Client: The target is molybdenum cofactor guanylyltransferase from Alphaproteobacteria: MHPVPLLSPHRRMSVWPGARQEANRVTMANDGPAIPGIVLAGGLARRMGGGDKGLCLLHGRPLLAHICARIRPQVAMLALNANGDPSRLTQALRQEADYPAWAPTTILPDRSPDFSGPLAGVLAGLAWAESHGFTHMLSVPGDTPFLPPDLVRRLWRARQGLTETSTEATRIALARSGDRTHPVIGIWPVMLKDSLAQALQNGMRRIGQFTAAFPVAHAEWAITAAGDPFININTPADLDHARLAGATFPS

The starting minibinder has 64 residues: MKLLEQYEEYKLNNNQIVRAFFQLAEEEKDPAIEKFKKKIVKLVNKNDKKEIKEFLKFVDEYVE

The predicted pose of the binder on its target:
């Protein structure tokens, strides 16, 4: 039992409001740097009736709520990447009872109307991470509701190994499962910001084309009886299948 | 509870202590605390717990 300190008129004796909640979460050891995360939430649910894909419901909760709740404990700050009026996302998400535990810090548009696709969202995130002094950033898509609780830890550890200083600073880490690389799920060095901006300016949109120029480490997750932790939700059939799987994935 | 006490009692990892610091900065609305955000990020990236603790103690005393 910890004693409550006696207040004095000259001391701030407040407890940070989320400290107990943070300590009660299941946490994975992380000896790497502090890492902010961005959820690439710009997709539309055209094959599911339009609107923001991330607001489609799985088990009565928006996909973005599932994603944010799973990623928030693993990152120092959390942003959503989305264009247009951000209040449409926050108004929907704040209806969730646990919203205060995972609320994103900010919603970031793409940095230029000429940029598009997931690389544009990664660039917005790298600029945001740089502005706060971070050296690396996690990206995840807005349609993978079952992200594992060890995502950041294993991505960071995959980068460790034989290293030359010049290649380690630019090393990207990407997630793999089922013989697939998930290039939107990864840790990016902030140092790559200007290279990425130049690639986008030159018309590059494919993640694989960009990452081919840099050292890439891969972290592997098994497909288990629960399924692929990186399953995407793109169609009503995907949503129906995910409804059967979601209760068995660790959070 | 002060930042240093939270860090030690709850054994906060690098992401958690940066998150706690950023929440303090939002509550204080003090330009000096706001500038310290980059400092705490730099210190945790060095992963030297002694330096982190010394800085948290300094910030706790400054806020008082």
């Amino acid at each position: 039992m910890h004693p409550v300190p006696l207040l004095s008129p000259h001391r701030r004796m407040s407890v940070w409001p989320g400290a107990r909640q943070e300590a009660n979460r299941v946490t994975m050891a992380n000896d790497g740097p502090a890492i902010p995360g961005i959820v690439l939430a710009g997709g539309l649910a055209r094959r599911m009736g339009g609107g923001d894909k991330g607001l489609c419901l799985l088990h009565g909760r928006p996909l973005l709520a599932h994603i944010c709740a799973r990623i928030r404990p693993q990152v120092a700050m959390l942003a959503l990447n989305a264009n247009g009026d951000p209040s449409r996302l926050t108004q929907a998400l704040r209806q969730e009872a646990d919203y205060p535990a995972w609320a994103p810090t900010t919603i970031l548009p793409d940095r230029s109307p000429d940029f598009s696709g997931p690389l544009a969202g990664v660039l917005a995130g790298l600029a945001w991470a740089e502005s706060h002094g971070f050296t690396h950033m996690l990206s995840v898509p807005g349609d993978t509701p079952f992200l594992p609780p060890d995502l950041v830890r294993r991505l960071w550890r995959a980068r460790q190994g034989l290293t030359e200083t010049s290649t380690e600073a630019t090393r990207i880490a990407l997630a793999r499962s089922g013989d697939r690389t998930h290039p939107v799920i990864g840790i990016w060095p902030v140092m790559l910001k200007d290279s990425l901006a130049q690639a986008l300016q030159n018309g590059m949109r494919r993640i694989g084309q960009f990452t081919a120029a840099f050292p890439v480490a891969h972290a592997e997750w098994a497909i288990t009886a629960a399924g692929d932790p990186f399953i995407n939700i793109n169609t009503p059939a995907d949503l129906d299948h995910a409804r059967l799987a979601g209760a068995t994935f660790p959070s | 509870m002060k930042l240093l006490e939270q860090y030690e009692e709850y054994k906060l990892n690098n992401n958690q202590i940066v998150r706690a610091f950023f929440q303090l900065a939002e509550e204080e609305k003090d330009p000096a605390i706001e500038k310290f955000k980059k400092k705490i990020v730099k210190l945790v990236n060095k992963n030297d717990k002694k330096e982190i603790k010394e800085f948290l103690k300094f910030v706790d005393e400054y806020v008082e």

Where does it sit?

Consultant: Its second and third helices cover a patch around target A34, A76 and F134, while other contacts reach target W16 and its neighbours. All structures and binding effects here are computed, not measured. Residues belong to the binder unless marked as the target's.

Client: What do E9D and V63P do?

Consultant: They are predicted to impair binding, so the start remains the running best. Position 9 has no stable contact either way. V63, in helix 4, rests against target R12, a contact that proline loses, perhaps by distorting the helix. Q23 also loses its hydrogen bond to target W16.

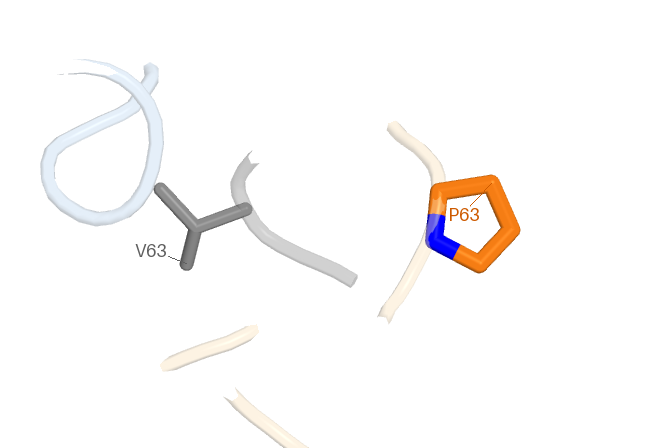
V63P, with the old binder overlaid on the new pose; close-ups show old side chains in gray, new ones in orange and any target residues in blue. In every panel, a dashed line is a polar contact in that particular model; the text follows the consensus of the predictions, so the two can differ.

Client: And N13G with V41R?

Consultant: This mutant scores far below the start and is dropped. Loop residue N13 only grazes the target, but V41 in helix 3 lies against target G133 and F134. A long, charged arginine may not fit there, though the mutant cannot be placed reliably and glycine could also contribute.

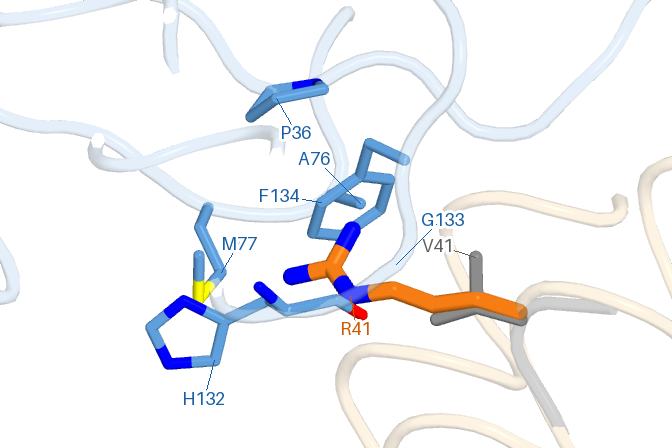
V41R overlaid on the earlier pose, near target M77, H132, G133 and F134.

Client: What about N47G and F58W?

Consultant: The modelled interaction gets stronger, making this the running best. Loop position 47 stays out of contact. In helix 4, tryptophan reaches target V4, where phenylalanine had no steady partner. L24 and Y62 also gain contacts with target M13 and P5, respectively. Extra nonpolar packing may help, but neither mutation is tested alone.

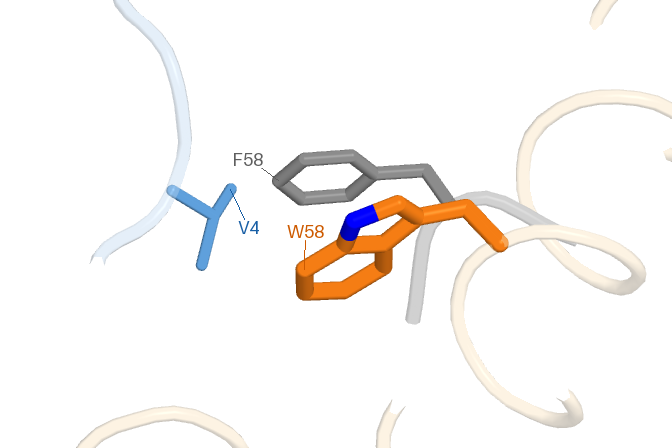
F58W beside target V4.

Client: How do E28D and K37I fare on that background?

Consultant: They are strongly disfavored by the calculation and are not kept. Position 28 in helix 2 brushes target R11 before and after, as position 37 in helix 3 does target H132. Q23 stops packing against target W16 while other contacts form. These small changes do not explain so large a drop.

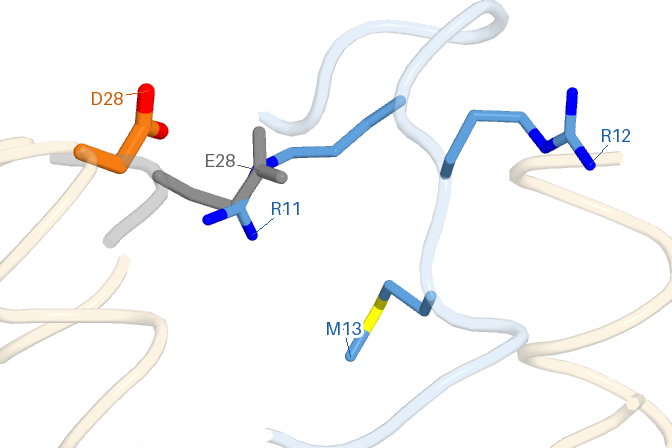
E28D with target R11, R12 and M13.

Client: What happens with Q16H and V63I?

Consultant: The mutant scores below the running best, which stands. In helix 2, histidine packs against target W16 and E22, where glutamine only skimmed the latter. However, position 63 loses its backbone hydrogen bond with target R11 and its packing against target M13, and W58 and Y62 lose contacts too. Loosening helix 4 may outweigh the gain.

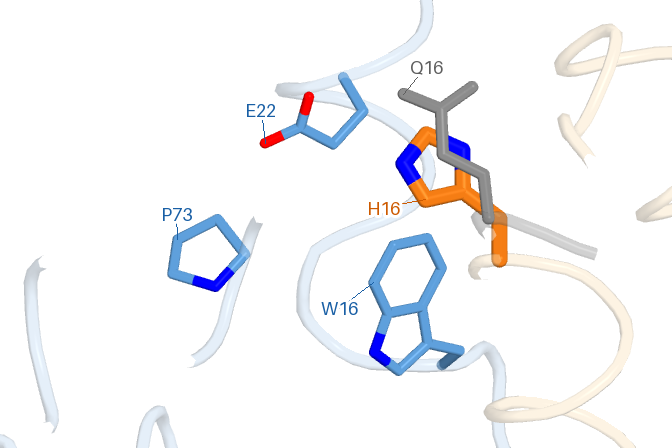
Q16H with target W16, E22 and P73.

Client: And V18F plus R19V?

Consultant: They are predicted to diminish binding greatly and are discarded. In helix 2, V18 nestles among target A34, A76 and F134, while R19 forms a salt bridge with target E22 and hydrogen bonds to the backbone of target R72 and V75. The mutant has no dependable pose. Phenylalanine may crowd the patch, and valine cannot supply arginine's polar bonds.

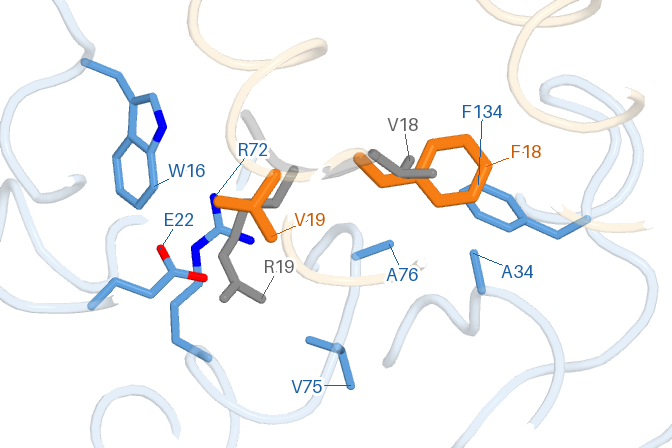
V18F and R19V overlaid on the earlier pose, near target E22, A34, R72, A76 and F134.

Client: What about N15F with V63W?

Consultant: The modelled interaction gets much weaker, so neither stays. N15, in helix 2, hydrogen bonds to the backbone of target I35, Q74 and A76. Phenylalanine packs there but cannot make those bonds, probably leaving polar groups unsatisfied. Position 63 again loses its hold on target R11 and M13, and the binder shifts.

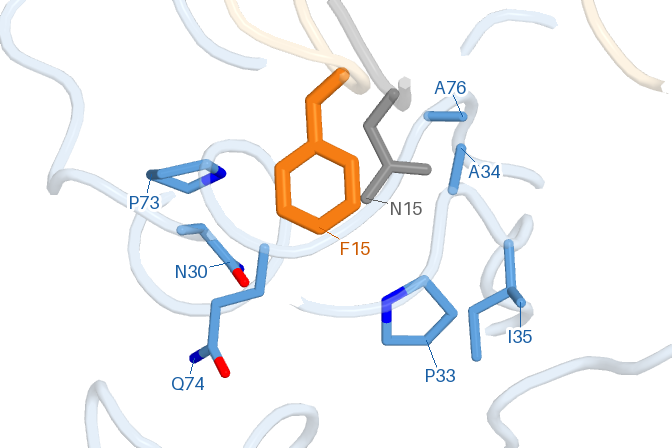
N15F with target A34, I35, Q74 and A76.

Client: How about Q6I and D30W?

Consultant: This pair scores far below the running best and is set aside. Q6 in helix 1 only skims target V15, W16 and A19, and loop residue D30 hardly reaches target L7. No trustworthy pose emerges for the mutant, and such faint contacts leave the result unexplained.

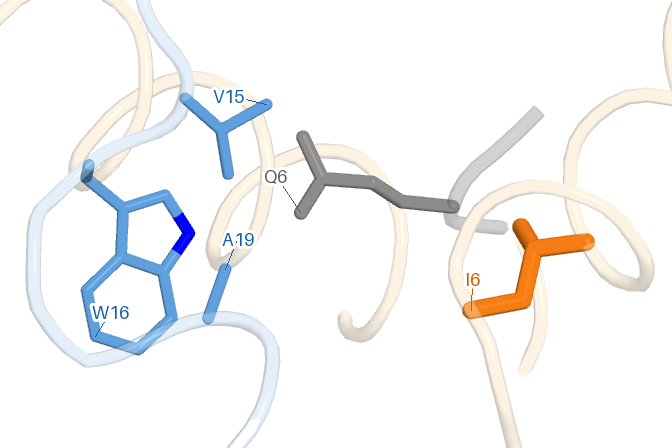
Q6I overlaid on the earlier pose, near target V15, W16 and A19.

Client: What do K39E and V44S do?

Consultant: They are predicted to improve binding, and both join the running best. Both lie in helix 3, where position 39 has no stable contact before or after. V44 merely brushes target A34, whereas serine hydrogen bonds to its backbone. A small hydroxyl plausibly suits this loop, although R19 and K38 also gain backbone bonds and the charge reversal may contribute.

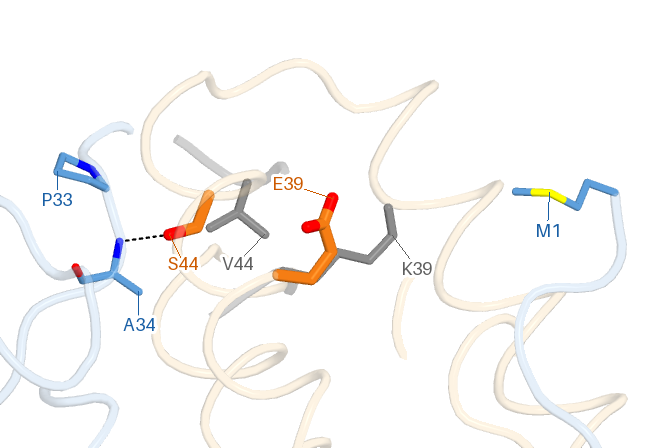
V44S and K39E with target M1, P33 and A34.

Client: And K2R with N45E?

Consultant: The calculation strongly disfavors them, leaving the running best unchanged. At the N-terminus, arginine escapes K2's proximity to the like-charged target R12. In helix 3, glutamate keeps N45's packing against target T135 but loses its hydrogen bond to the backbone of target G133, and the pose moves. Glutamate's inability to donate that bond may be the cause.

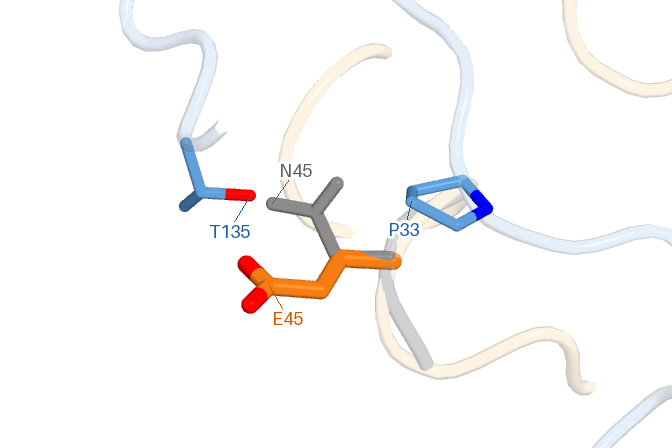
N45E with target P33 and T135, the old binder overlaid on the new pose.

Client: What about N13T and E28I?

Consultant: Predicted binding is essentially unchanged, and the pair is not adopted. Position 13 trades contact with target N30 for target D31. E28 has a salt bridge with target R11 in the running best, which isoleucine loses, suggesting that the bridge is dispensable.

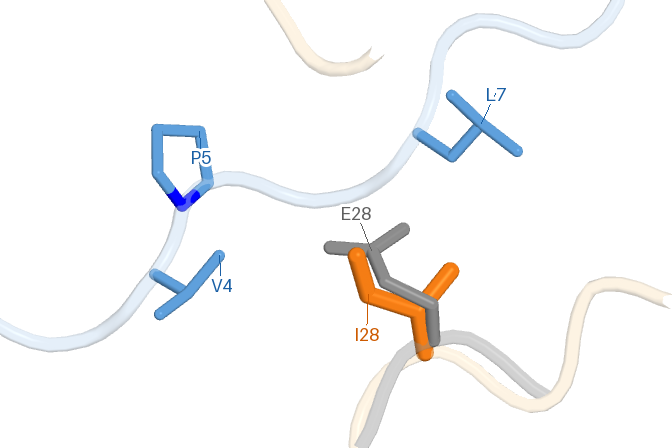
E28I with target V4, P5 and L7, the old binder overlaid on the new pose.

Client: How do L3K and Y62F fare?

Consultant: They are predicted to impair binding and are left out. L3 in helix 1 leans on target M13, a nonpolar contact that lysine loses. Phenylalanine gives up Y62's light touch on target P5, L6 and S8, and the binder repositions. Either loss could matter.

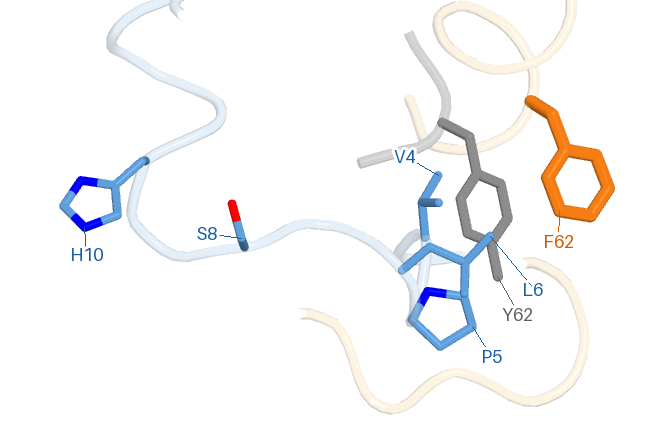
Y62F with target P5, L6, S8 and H10.

Client: What happens with N15T and F36W?

Consultant: This mutant is favored by the calculation and becomes the running best. Threonine keeps the backbone hydrogen bond to target I35, loses those to target Q74 and A76, and packs against target V75 and A76. In helix 3, where F36 had no steady partner, tryptophan lies against target S14 and bonds to its backbone. The indole offers both surface and a donor, which may help, but the pose shifts and the credit cannot be divided.

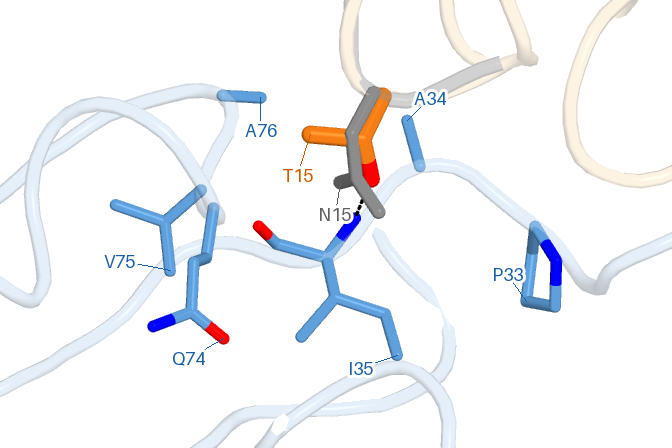
N15T with target I35, Q74, V75 and A76, the old binder overlaid on the new pose.

Client: And V41Y with N45V?

Consultant: The modelled interaction gets far weaker, so both are rejected. The mutant's placement is uncertain. Tyrosine, like arginine earlier, may be too large for V41's spot against target G133 and F134. Valine, like glutamate, cannot donate N45's side-chain hydrogen bond to target G133.

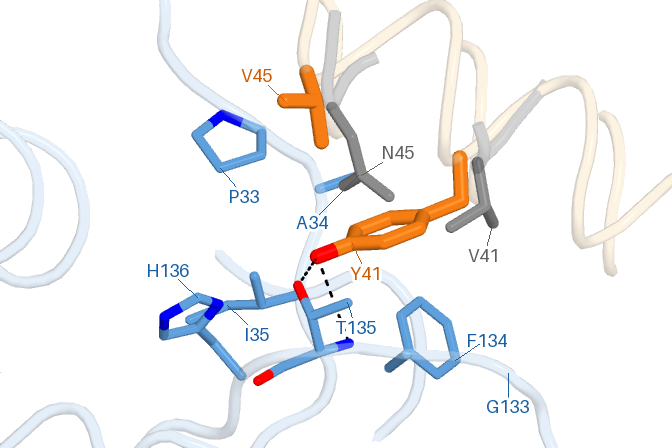
V41Y and N45V with target A34, G133, F134 and T135.

Client: What about V18I and E61M?

Consultant: The mutant scores about level with the running best, which is retained. Position 61 in helix 4 stays out of contact. Isoleucine keeps V18's contact with target A34 but not target A76 or F134, and T15 loses its bond to target I35 as the pose moves. The contacts do not show why this costs so little.

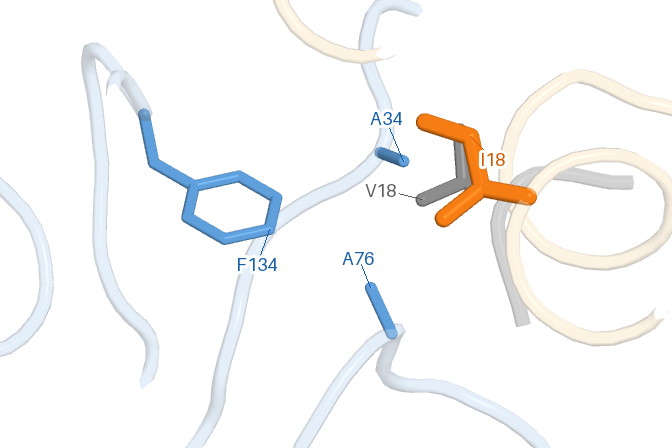
V18I with target A34, A76 and F134.

Client: And K38A plus K46R?

Consultant: Predicted binding stays about the same, and neither is carried forward. In helix 3, alanine loses K38's backbone bond to target S131 and its packing against target H132, while position 46 moves from target R25 to A23. In the shifted pose, a new backbone bond between N45 and target T27 may partly compensate.

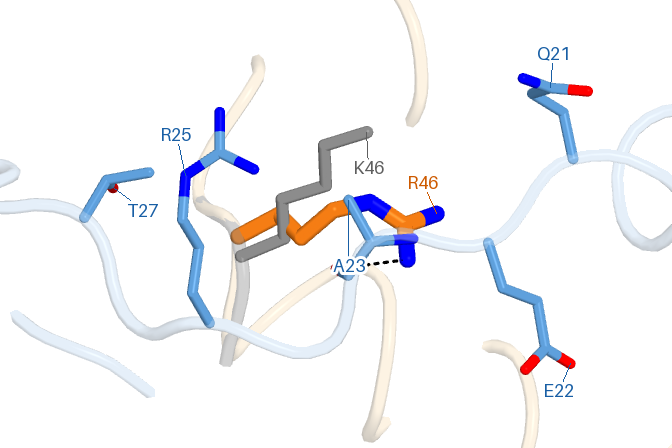
K46R with target E22, A23, R25 and T27.

Client: Which design is best overall?

Consultant: The one carrying N15T, F36W, K39E, V44S, N47G and F58W. It scores far above the start, with a confidently predicted interface. Its sequence is: MKLLEQYEEYKLNNTQIVRAFFQLAEEEKDPAIEKWKKEIVKLSNKGDKKEIKEFLKWVDEYVE

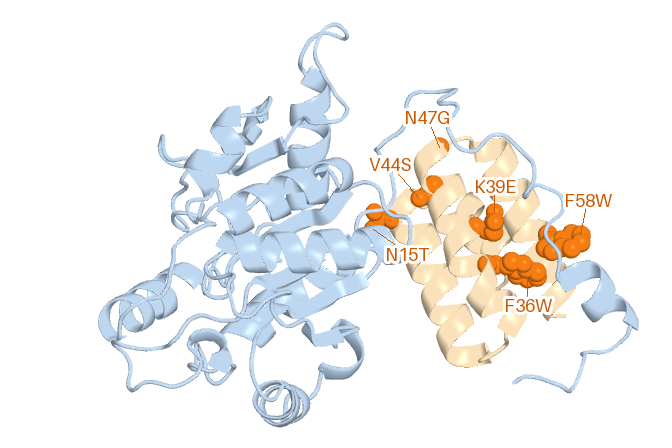
The final complex, with the target pale blue, the binder pale orange and side chains differing from the start as orange spheres.

Client: So what does this target want from a binder?

Consultant: The predictions favor nonpolar packing around target A34, A76, M77 and F134, supplied by compact side chains at 18 and 41 and the ring of F22. Around that patch, they favor hydrogen bond donors facing the target's backbone: N14, a small polar residue at 15, R19, S44 and N45. They also favor designs with tryptophan at 36 and 58, which in the final model pack along target M13 to P17 and bond to that stretch's backbone.

Because the mutations come in pairs, the warnings are inferences. Avoid aromatic bulk at 15 or 18, large residues at 41, losing the donors at 19 or 45, and replacing V63. Positions 28, 38, 46 and 61 appear to tolerate at least some change.